The target was a glyoxalase from Nocardia mangyaensis.

Target sequence: MTDSVAPVPEGYHSITCFLAVPDGNAAIDFYTAVFGAKLLSRADLPDGQPAHAELLIGDSTLQLGMPIPDNNVRAPENWVHTSIVHYCPDVDAAIARAIAHGARSAEQPQTFVTGDRYGVVIDPFGHRWAVMTRVEDVSRDEADRRVAEWMRTQ

Starting antibody Fv, numbered sequentially along each chain: VH: QVQLVQSGAEVKKPGSSVKVSCKASGGTYRFYYFGWVRQAPGQGLEWVGSVSAYTGETNYARKFQGRVTITADKSSNIAYMELTSLRFEDTAVYYCARIEFIVDDLYDANSLSPTLVWGQGTTVTVSS VL: QSALTQPPSASGSPGQSVTISCTGTYNDVENYVSVSWYQQHAGKVPKLMIFEANKRPSGVPDRFSGSKSGNTASLTVSGLQAEDEADYYCSSLELYNVYVVFGGGTKLTVL

Predicted starting complex, target first:
């Protein structure tokens, strides 16, 4: 046990995102201020920008760095193909801080019938964040029932 | 600590344009907003619009839509406000401001506390 | 569209207290997150006196106080002094548009 290597290290999960950003130092500052990110490690390019940085947000790690064009890893420009879902204790506070620090609101926080309060921002680097807080525990069957009823009234 | 220094007074003719600058110094955080507020003689404070210092995204008050352009230069920390098709009623002091945020608690929306730090003002006089 | 309504004038004698009201438009959350009060002497830059409805920045005398009840914020100036004669503005922030709304201003006269 003590001599074996854990394939998924303690404190990590099977999926970890790497975000290409146009300004890695600015991104670390933003995610620290908005999501309470804690910098775990970084490896810098000669100009002092991170080639790779690892942040802890809640119970999960997030990686980011300057774009890697040769490997088709670029910062978002117009459209995004990925939305990052972040569950947090208070979505209203997180969205408010995101906007205060330069993010653009795409959807203001609202509570859906499934028990999630949900808002969306586009951060200053072009990434889409769907920020959520579970405000009511609803079983899957009850959630499905509520969605069906909601759809009938739309 | 944060200081905003604006360009000097301007005298303009009706129909012309004015461009006022505002340089921010003394702050270390890059994610803030410039705002512009005007005050005509004997009148109250009137919001013109804002620009993100980092992204350059703008929001204009409806009254000024179509006549105002607000920009920010991220590298120099200078914001600009240009007002076109000047009229006599555009005679006013134009203030730039920086929206400051005080965050007491990361996960409490009520702890977000925005305040304005004001520049010294730029007098724009529109006369024939 | 949000609006903040203040009385156009207020007055009091030295040593007395004066309260200036600021009534806003209601919305579906906490209406205005950060009601602030600014003092402006003639020809001068506005100065922050109260933020977050009831907090004083460093250097502002404690005779200036703020409160909020429902859709109305109030600035109270106790122990009035001659230098308190100024225009007073309430303001709030519409967060999602980064849009500052000002009240119309109240001219405080010290009699």
């Amino acid at each position: 046990m003590t001599d074996s290597v854990a394939p998924v290290p303690e404190g990590y999960h099977s999926i970890t995102c790497f975000l290409a950003v146009p300004d890695g130092n600015a991104a670390i500052d933003f995610y620290t201020a908005v999501f309470g990110a804690k910098l775990l490690s970084r490896a810098d390019l000669p100009d002092g920008q991170p080639a790779h940085a690892e942040l802890l947000i809640g119970d999960s790690t997030l990686q980011l760095g300057m774009p890697i064009p040769d490997n088709n890893v670029r910062a978002p420009e117009n459209w995004v193909h990925t939305s990052i879902v972040h569950y947090c204790p208070d979505v209203d506070a997180a969205i408010a801080r995101a906007i205060a620090h330069g993010a653009r609101s795409a959807e203001q926080p609202q509570t859906f019938v499934t028990g999630d309060r949900y808002g969306v921002v586009i951060d200053p680097f072009g990434h889409r964040w769907a920020v959520m807080t579970r405000v009511e525990d609803v079983s899957r069957d009850e959630a499905d029932r509520r969605v069906a009823e909601w759809m009938r009234t739309q | 600590q944060v200081q905003l220094v604006q360009s000097g007074a301007e005298v303009k003719k009706p129909g012309s344009s004015v461009k006022v600058s505002c340089k921010a110094s003394g702050g270390t955080y890059r994610f803030y907003y410039f705002g512009w507020v005007r005050q005509a003689p004997g009148q109250g404070l009137e919001w013109v619009g804002s620009v993100s210092a980092y992204t350059g995204e703008t929001n204009y008050a409806r009254k000024f839509q179509g006549r105002v352009t607000i920009t920010a230069d991220k590298s120099s920390n200078i914001a600009y406000m240009e007002l076109t098709s000047l009229r006599f009623e555009d005679t006013a002091v134009y203030y730039c401001a920086r929206i400051e945020f005080i965050v007491d608690d990361l996960y409490d929306a009520n702890s977000l506390s925005p305040t304005l730090v004001w520049g010294q003002g730029t007098t724009v006089t529109v006369s024939s | 569209q949000s609006a903040l309504t203040q009385p156009p004038s207020a007055s009091g004698s030295p040593g007395q207290s004066v309260t200036i009201s600021c009534t806003g438009t209601y919305n579906d959350v906490e209406n205005y997150v950060s009601v602030s009060w600014y003092q402006q002497h003639a020809g001068k830059v506005p100065k922050l006196m109260i933020f977050e409805a009831n907090k004083r920045p460093s250097g502002v005398p404690d005779r200036f106080s703020g409160s909020k009840s429902g859709n109305t914020a109030s600035l109270t100036v106790s122990g009035l002094q001659a230098e308190d004669e100024a225009d007073y503005y309430c303001s709030s922030l519409e967060l999602y548009n980064v849009y500052v709304v000002f009240g119309g201003g109240t001219k405080l006269t010290v009699l």

All structures and outcomes below were predicted by modelling, and none was checked by experiment.

## Step 1

Four VH substitutions were combined: Y29N, R30D, Y54F and Y107L. On the target, VH Tyr29 had hydrogen-bonded to His101, VH Arg30 had formed salt bridges with Asp23 and Asp29, VH Tyr54 had contacted Ala26, Pro124 and Phe125, and VH Tyr107 had touched Cys88 and Pro89. The variant greatly underperformed the starting sequence in silico and could not be placed reliably. Putting an acid beside two target aspartates was a plausible cause.

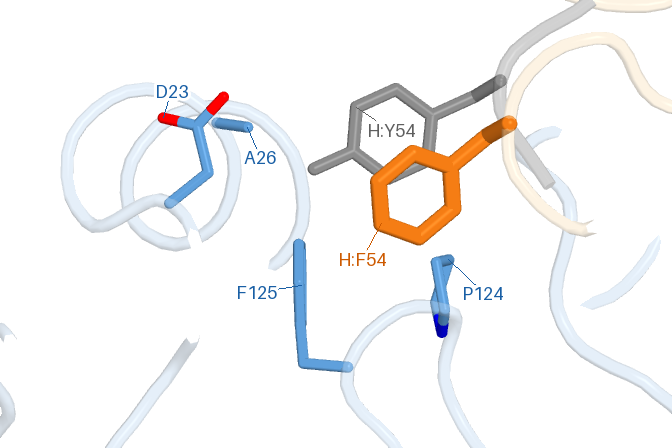
VH Y54F overlaid on the parent pose near target Asp23, Ala26, Pro124 and Phe125, with the old side chain gray, the new orange and the target blue. Here and below, any dashes link polar atoms that lie close in one sampled model; the text follows the consensus of the predictions, so the two can differ.

## Step 2

VH R30H again changed the salt-bridging arginine, alongside VH D108N and A109T in CDR-H3. VH Asp108 had lacked stable contacts, and VH Ala109 had touched target Ala93. The result was far inferior by the score, with no dependable binding mode. Histidine, shorter and mostly uncharged, may have failed to sustain the salt bridges.

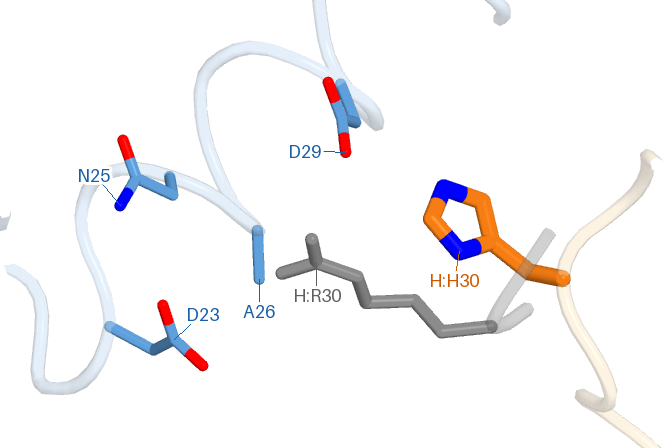
VH R30H overlaid on the parent pose near target Asp23, Asn25, Ala26 and Asp29.

## Step 3

VH Y54F was paired with VH V103I and L106F. Position 54 faced target Pro124 and Phe125, VH Val103 had grazed target Arg97, and VH Leu106 had contacted target Gly36 and Arg97. The combination was predicted to be beneficial and became the parent sequence. VH Phe54 kept its partners, VH Ile103 packed against Arg97, and VH Phe106 added target Phe35 while retaining a backbone hydrogen bond to Arg97. The larger hydrophobic side chains may have filled this region better.

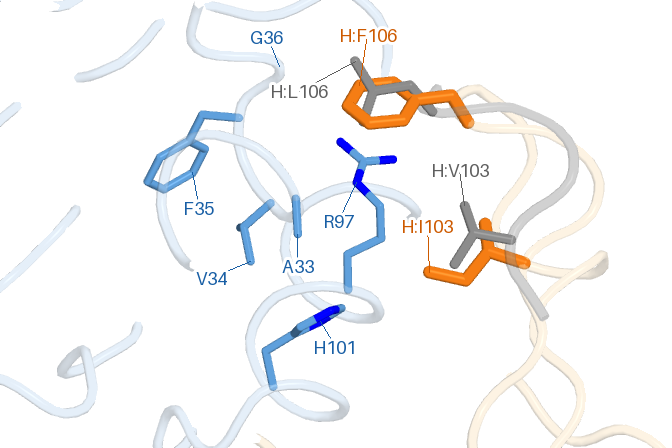
VH L106F and V103I with target Phe35, Gly36 and Arg97.

## Step 4

VH F54Y alone restored the hydroxyl to the ring lying against target Ala26, Pro124 and Phe125. It underperformed the parent sequence in silico. The tyrosine touched the same residues, while VH Phe31 traded target Asp29 for Pro124. The hydroxyl gained no hydrogen bond to the target, which may explain the preference for phenylalanine in this background.

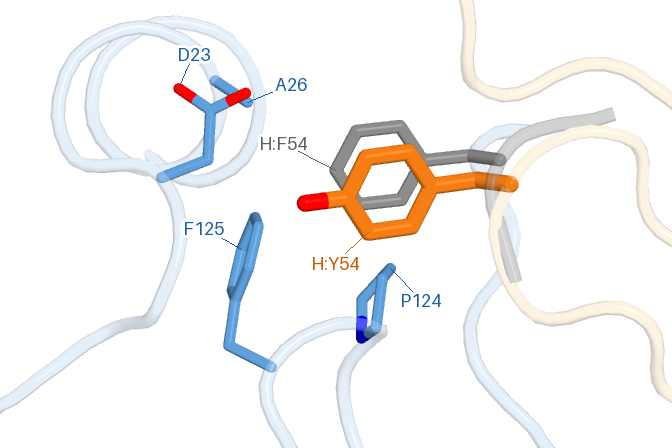
VH F54Y with target Asp23, Ala26, Pro124 and Phe125.

## Step 5

This step introduced VH R30T, VH I103P and VL Y96N. The original residues had engaged, respectively, target Ala26 and Asp29; Arg97; and Ile99, Gln108 and Pro109. The set was predicted to be strongly deleterious, and its placement was uncertain. Losing a charge and an aromatic ring while constraining CDR-H3 could each have contributed.

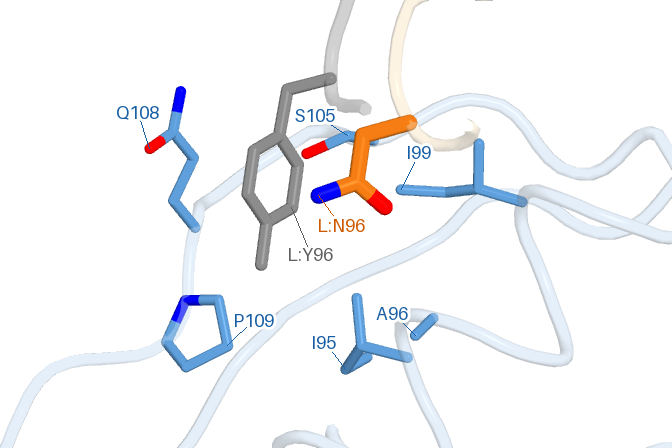
VL Y96N overlaid on the parent pose near target Ile99, Gln108 and Pro109.

## Step 6

VH F106Y added a hydroxyl to the ring contacting target Phe35, Gly36 and Arg97, while VL Y96F removed one beside target Ile99, Gln108 and Pro109. VL V29N changed a residue without stable contacts. By the score, the variant was far inferior. No reliable complex emerged, leaving unclear which of these modest changes mattered.

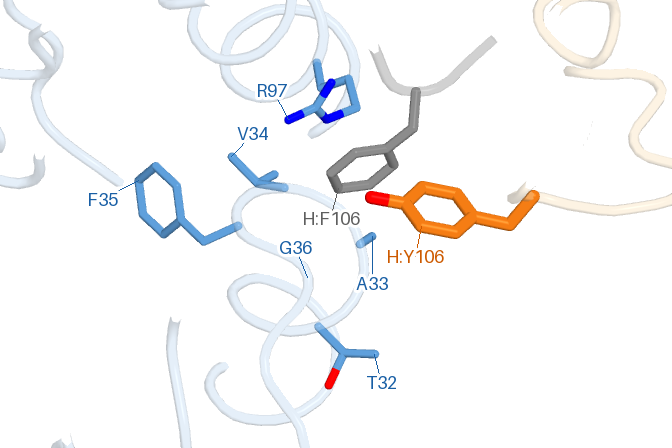
VH F106Y overlaid on the parent pose near target Phe35, Gly36 and Arg97.

## Step 7

VH F54Y, facing target Ala26, Pro124 and Phe125, was combined with VH D108N and VL Y32L. VH Asp108 had brushed target Asp90 and Ala93, and VL Tyr32 had no lasting partner. The variant underperformed in silico. Contacts at all three positions were unchanged, although the result agreed with that of F54Y alone.

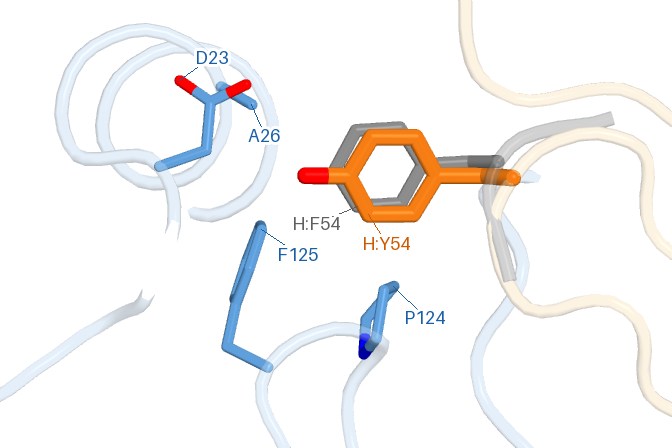
VH F54Y beside target Ala26, Pro124 and Phe125.

## Step 8

VH F54Y was next joined by VH F106P, Y107D and N110D. Besides the position 54 contacts, these involved VH Phe106 against target Phe35, Gly36 and Arg97, VH Tyr107 against target Pro89, and the non-contacting VH Asn110. A strongly deleterious effect was predicted, with no trustworthy placement. Proline, which lacks both an aromatic ring and a backbone NH, may have disrupted the interaction with Arg97.

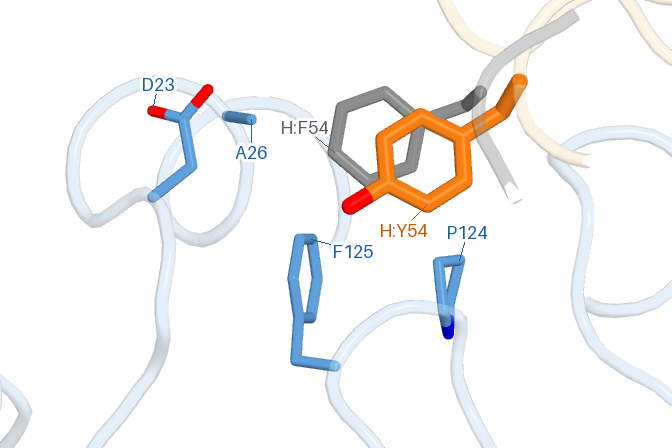
VH F54Y near target Asp23, Ala26, Pro124 and Phe125.

## Step 9

The substitutions were VH R30K, S52N, T55Y and F106N. VH Arg30 had paired with target Asp29, VH Thr55 had touched target Pro124, and VH Phe106 had rested on target Arg97 and the Phe35–Gly36 segment; VH Ser52 had no stable contact. The variant fell far short of the parent sequence in silico and had no well-defined pose. Lysine preserved the charge, but lost packing at 106 or crowding at 55 could have been responsible.

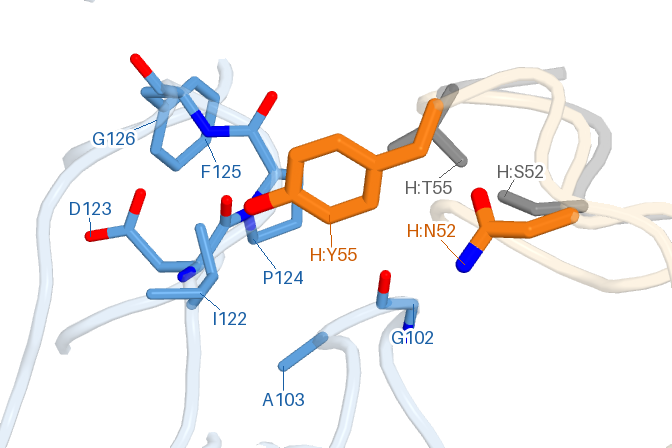
VH T55Y and S52N overlaid on the parent pose near target Gly102, Pro124 and Phe125.

## Step 10

VH F31I replaced a ring contacting target Ala26, Asp29, Phe30, His101 and Phe125. It came with VH S52Y at a non-contacting position, VH T55N beside target Pro124, and VH A109F beside target Asp92 and Ala93. The design was markedly inferior by the score and could not be positioned with confidence. Isoleucine may have underfilled its site, or the new rings may have caused crowding.

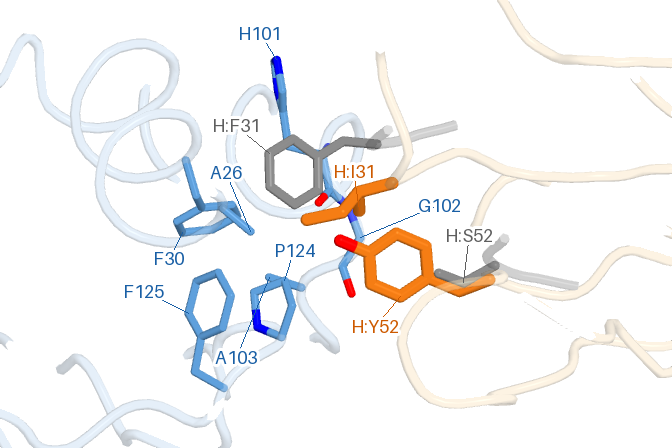
VH F31I and S52Y overlaid on the parent pose near target Ala26, Phe30, His101 and Phe125.

## Step 11

VL P57A altered a CDR-L2 residue with no stable target contact. It was predicted to be neutral and was not retained. Alanine also made no contact, consistent with a position outside the interface.

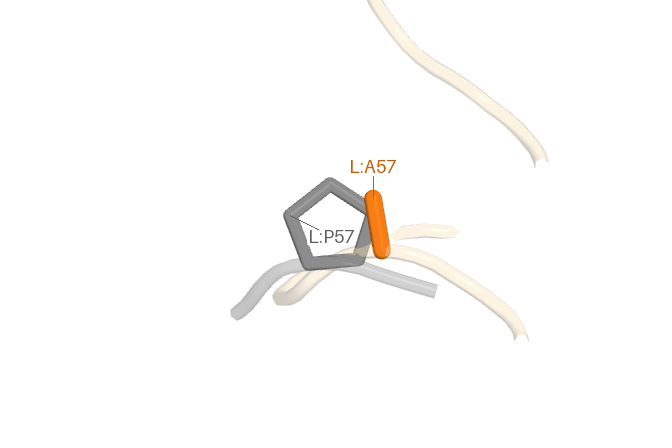
VL P57A, with no target residue close enough to be drawn.

## Step 12

VH F54Y and Y107D were combined with VH P114A and VL Y99T. VH Phe54 had contacted target Ala26, Pro124 and Phe125, and VH Tyr107 target Pro89; the other two had no steady partners. This variant outperformed the parent sequence in silico and replaced it. VH Tyr54 lost Ala26, and VH Asp107 only skimmed target Asp90, Ala93 and Arg97. The contacts did not explain the gain. Because F54Y alone had been unfavorable, the other substitutions may have outweighed it, perhaps through loop conformation.

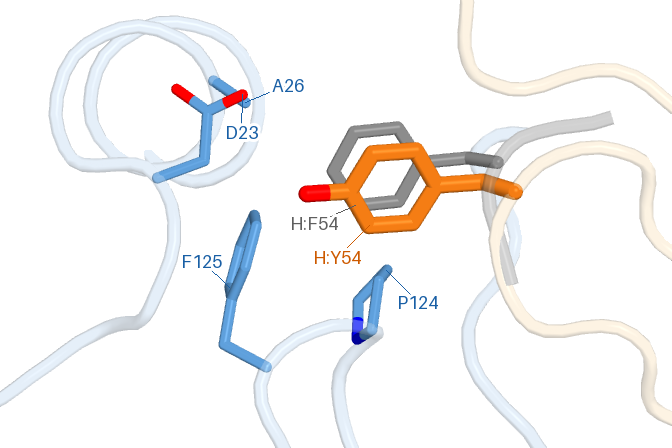
VH F54Y shown with target Asp23, Ala26, Pro124 and Phe125.

## Step 13

VH Y29S removed the CDR-H1 ring that had stacked against and hydrogen-bonded to target His101. The variant was superior by the score and became the parent sequence. Serine made no stable contact, so the tyrosine's interactions were evidently dispensable. A smaller residue may have eased the loop's fit, although the contacts did not show this.

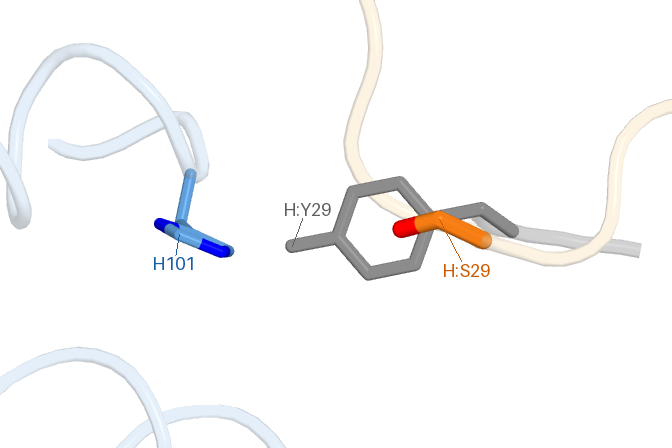
VH Y29S with target His101.

## Step 14

VH L112I changed a residue that had only grazed target Ala96. The predicted effect was neutral, and leucine was kept. Isoleucine packed more closely on Ala96, but this small hydrophobic contact apparently added little.

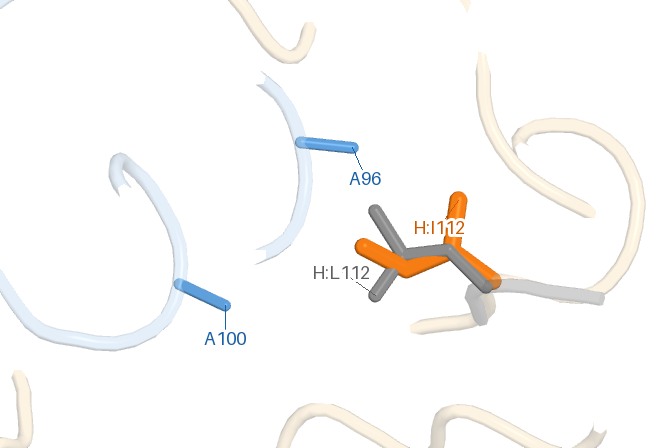
VH L112I with target Ala96 and Ala100.

## Step 15

VH F31Y, F101W and L112P were combined with VL E30L. VH Phe31 had contacted target Ala26, Asp29, Phe30, His101, Pro124 and Phe125. VH Phe101 had touched target Ala100, VH Leu112 had brushed target Ala96, and VL Glu30 had no stable partner. The set was predicted to be deleterious. VH Trp101 and Pro112 packed on the same alanines. VH Tyr31 hydrogen-bonded to the Ala26 backbone but kept packing only on Phe30 and His101, and VH Phe106 lost its backbone hydrogen bond to target Arg97. These losses probably outweighed the new interactions.

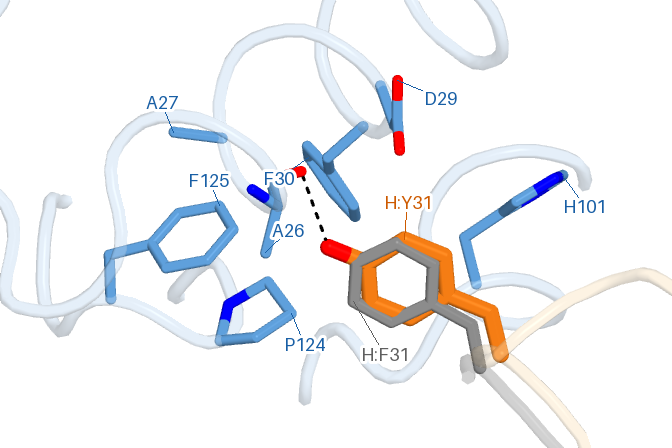
VH F31Y with target Ala26, Phe30, His101, Pro124 and Phe125.

## Step 16

This step made VH Y54R, E57D and D107T with VL L95I. VH Tyr54 had contacted target Ala26, Pro124 and Phe125, and VH Glu57 had formed a salt bridge with target Arg104. VH Asp107 had skimmed target Asp90, Ala93 and Arg97, and VL Leu95 had touched target Ala96 and Ile99. In silico, the variant underperformed by a wide margin. VH Arg54 kept only Pro124, whereas the other three retained their contacts. A charged side chain probably suited this nonpolar patch poorly, and VL Glu30 also came close to the like-charged target Asp92.

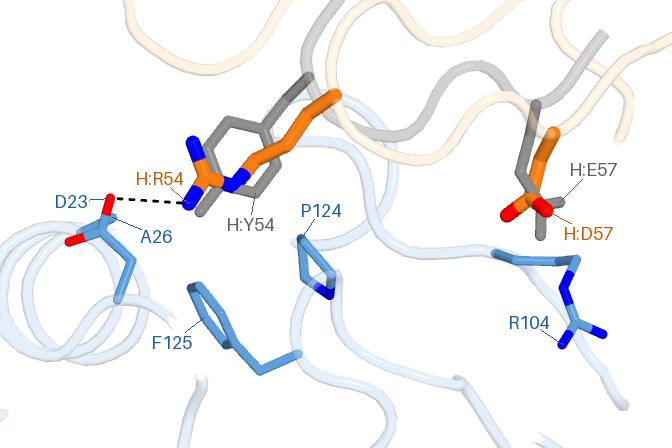
VH Y54R and E57D with target Ala26, Arg104, Pro124 and Phe125.

## Step 17

VH Y54L, VH D107Y and VL L95Y revisited three of those sites, facing respectively target Ala26, Pro124 and Phe125; Asp90, Ala93 and Arg97; and Ala96 and Ile99. The outcome was far inferior by the score. Both new tyrosines kept the existing contacts, but VH Leu54 retained only Pro124, and VH Phe31 lost Ala26 and Phe125. Hydrophobicity without a ring seemed insufficient at position 54.

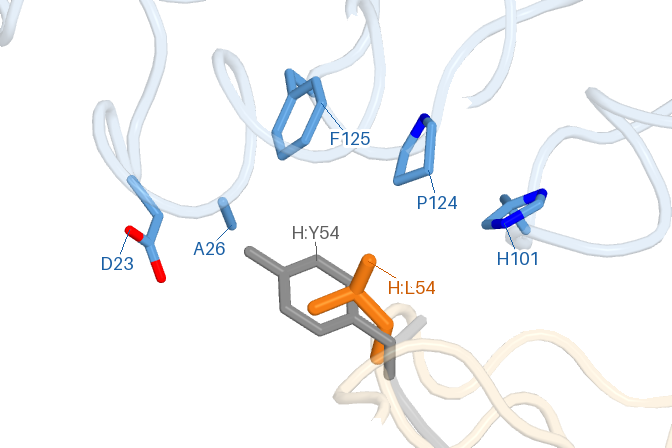
VH Y54L with target Ala26, His101, Pro124 and Phe125.

## Final design and interface preferences

The best design came from step 13 and carried VH Y29S, V103I, L106F, Y107D and P114A, plus VL Y99T. It was far superior to the start by the score, with a confidently modelled interface.

Final sequence: VH: QVQLVQSGAEVKKPGSSVKVSCKASGGTSRFYYFGWVRQAPGQGLEWVGSVSAYTGETNYARKFQGRVTITADKSSNIAYMELTSLRFEDTAVYYCARIEFIIDDFDDANSLSATLVWGQGTTVTVSS VL: QSALTQPPSASGSPGQSVTISCTGTYNDVENYVSVSWYQQHAGKVPKLMIFEANKRPSGVPDRFSGSKSGNTASLTVSGLQAEDEADYYCSSLELYNVTVVFGGGTKLTVL

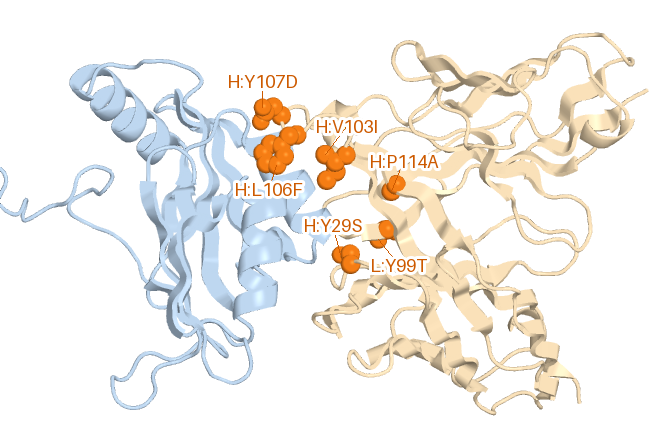
The final complex, with the target pale blue, the binder pale orange and side chains that differ from the start as orange spheres.

The predictions favored aromatic rings on the target patch around Ala26, Pro124 and Phe125: phenylalanine at VH 31 and phenylalanine or tyrosine at VH 54, with phenylalanine ahead in the only direct comparison. Salt bridges flanked this patch, from VH Arg30 to target Asp23 and Asp29 and from VH Glu57 to target Arg104. VH Tyr33 hydrogen-bonded to the backbone of target Ile99.

Along the target helix from Asp92 to Ala100, the favored design used hydrophobic side chains: VH Ile103 and Phe106 at Arg97, VH Phe101 at Ala100, VH Ala109 at Asp92 and Ala93, and VL Leu95 and Tyr96 at Ile99. Serine was preferred to tyrosine at VH 29.

The predictions argued against replacing VH Arg30, VH Phe31 or VL Tyr96, against non-aromatic residues at VH 54, and against polar residues or proline at VH 106. Those changes were only tested in combinations, so their individual costs remained uncertain.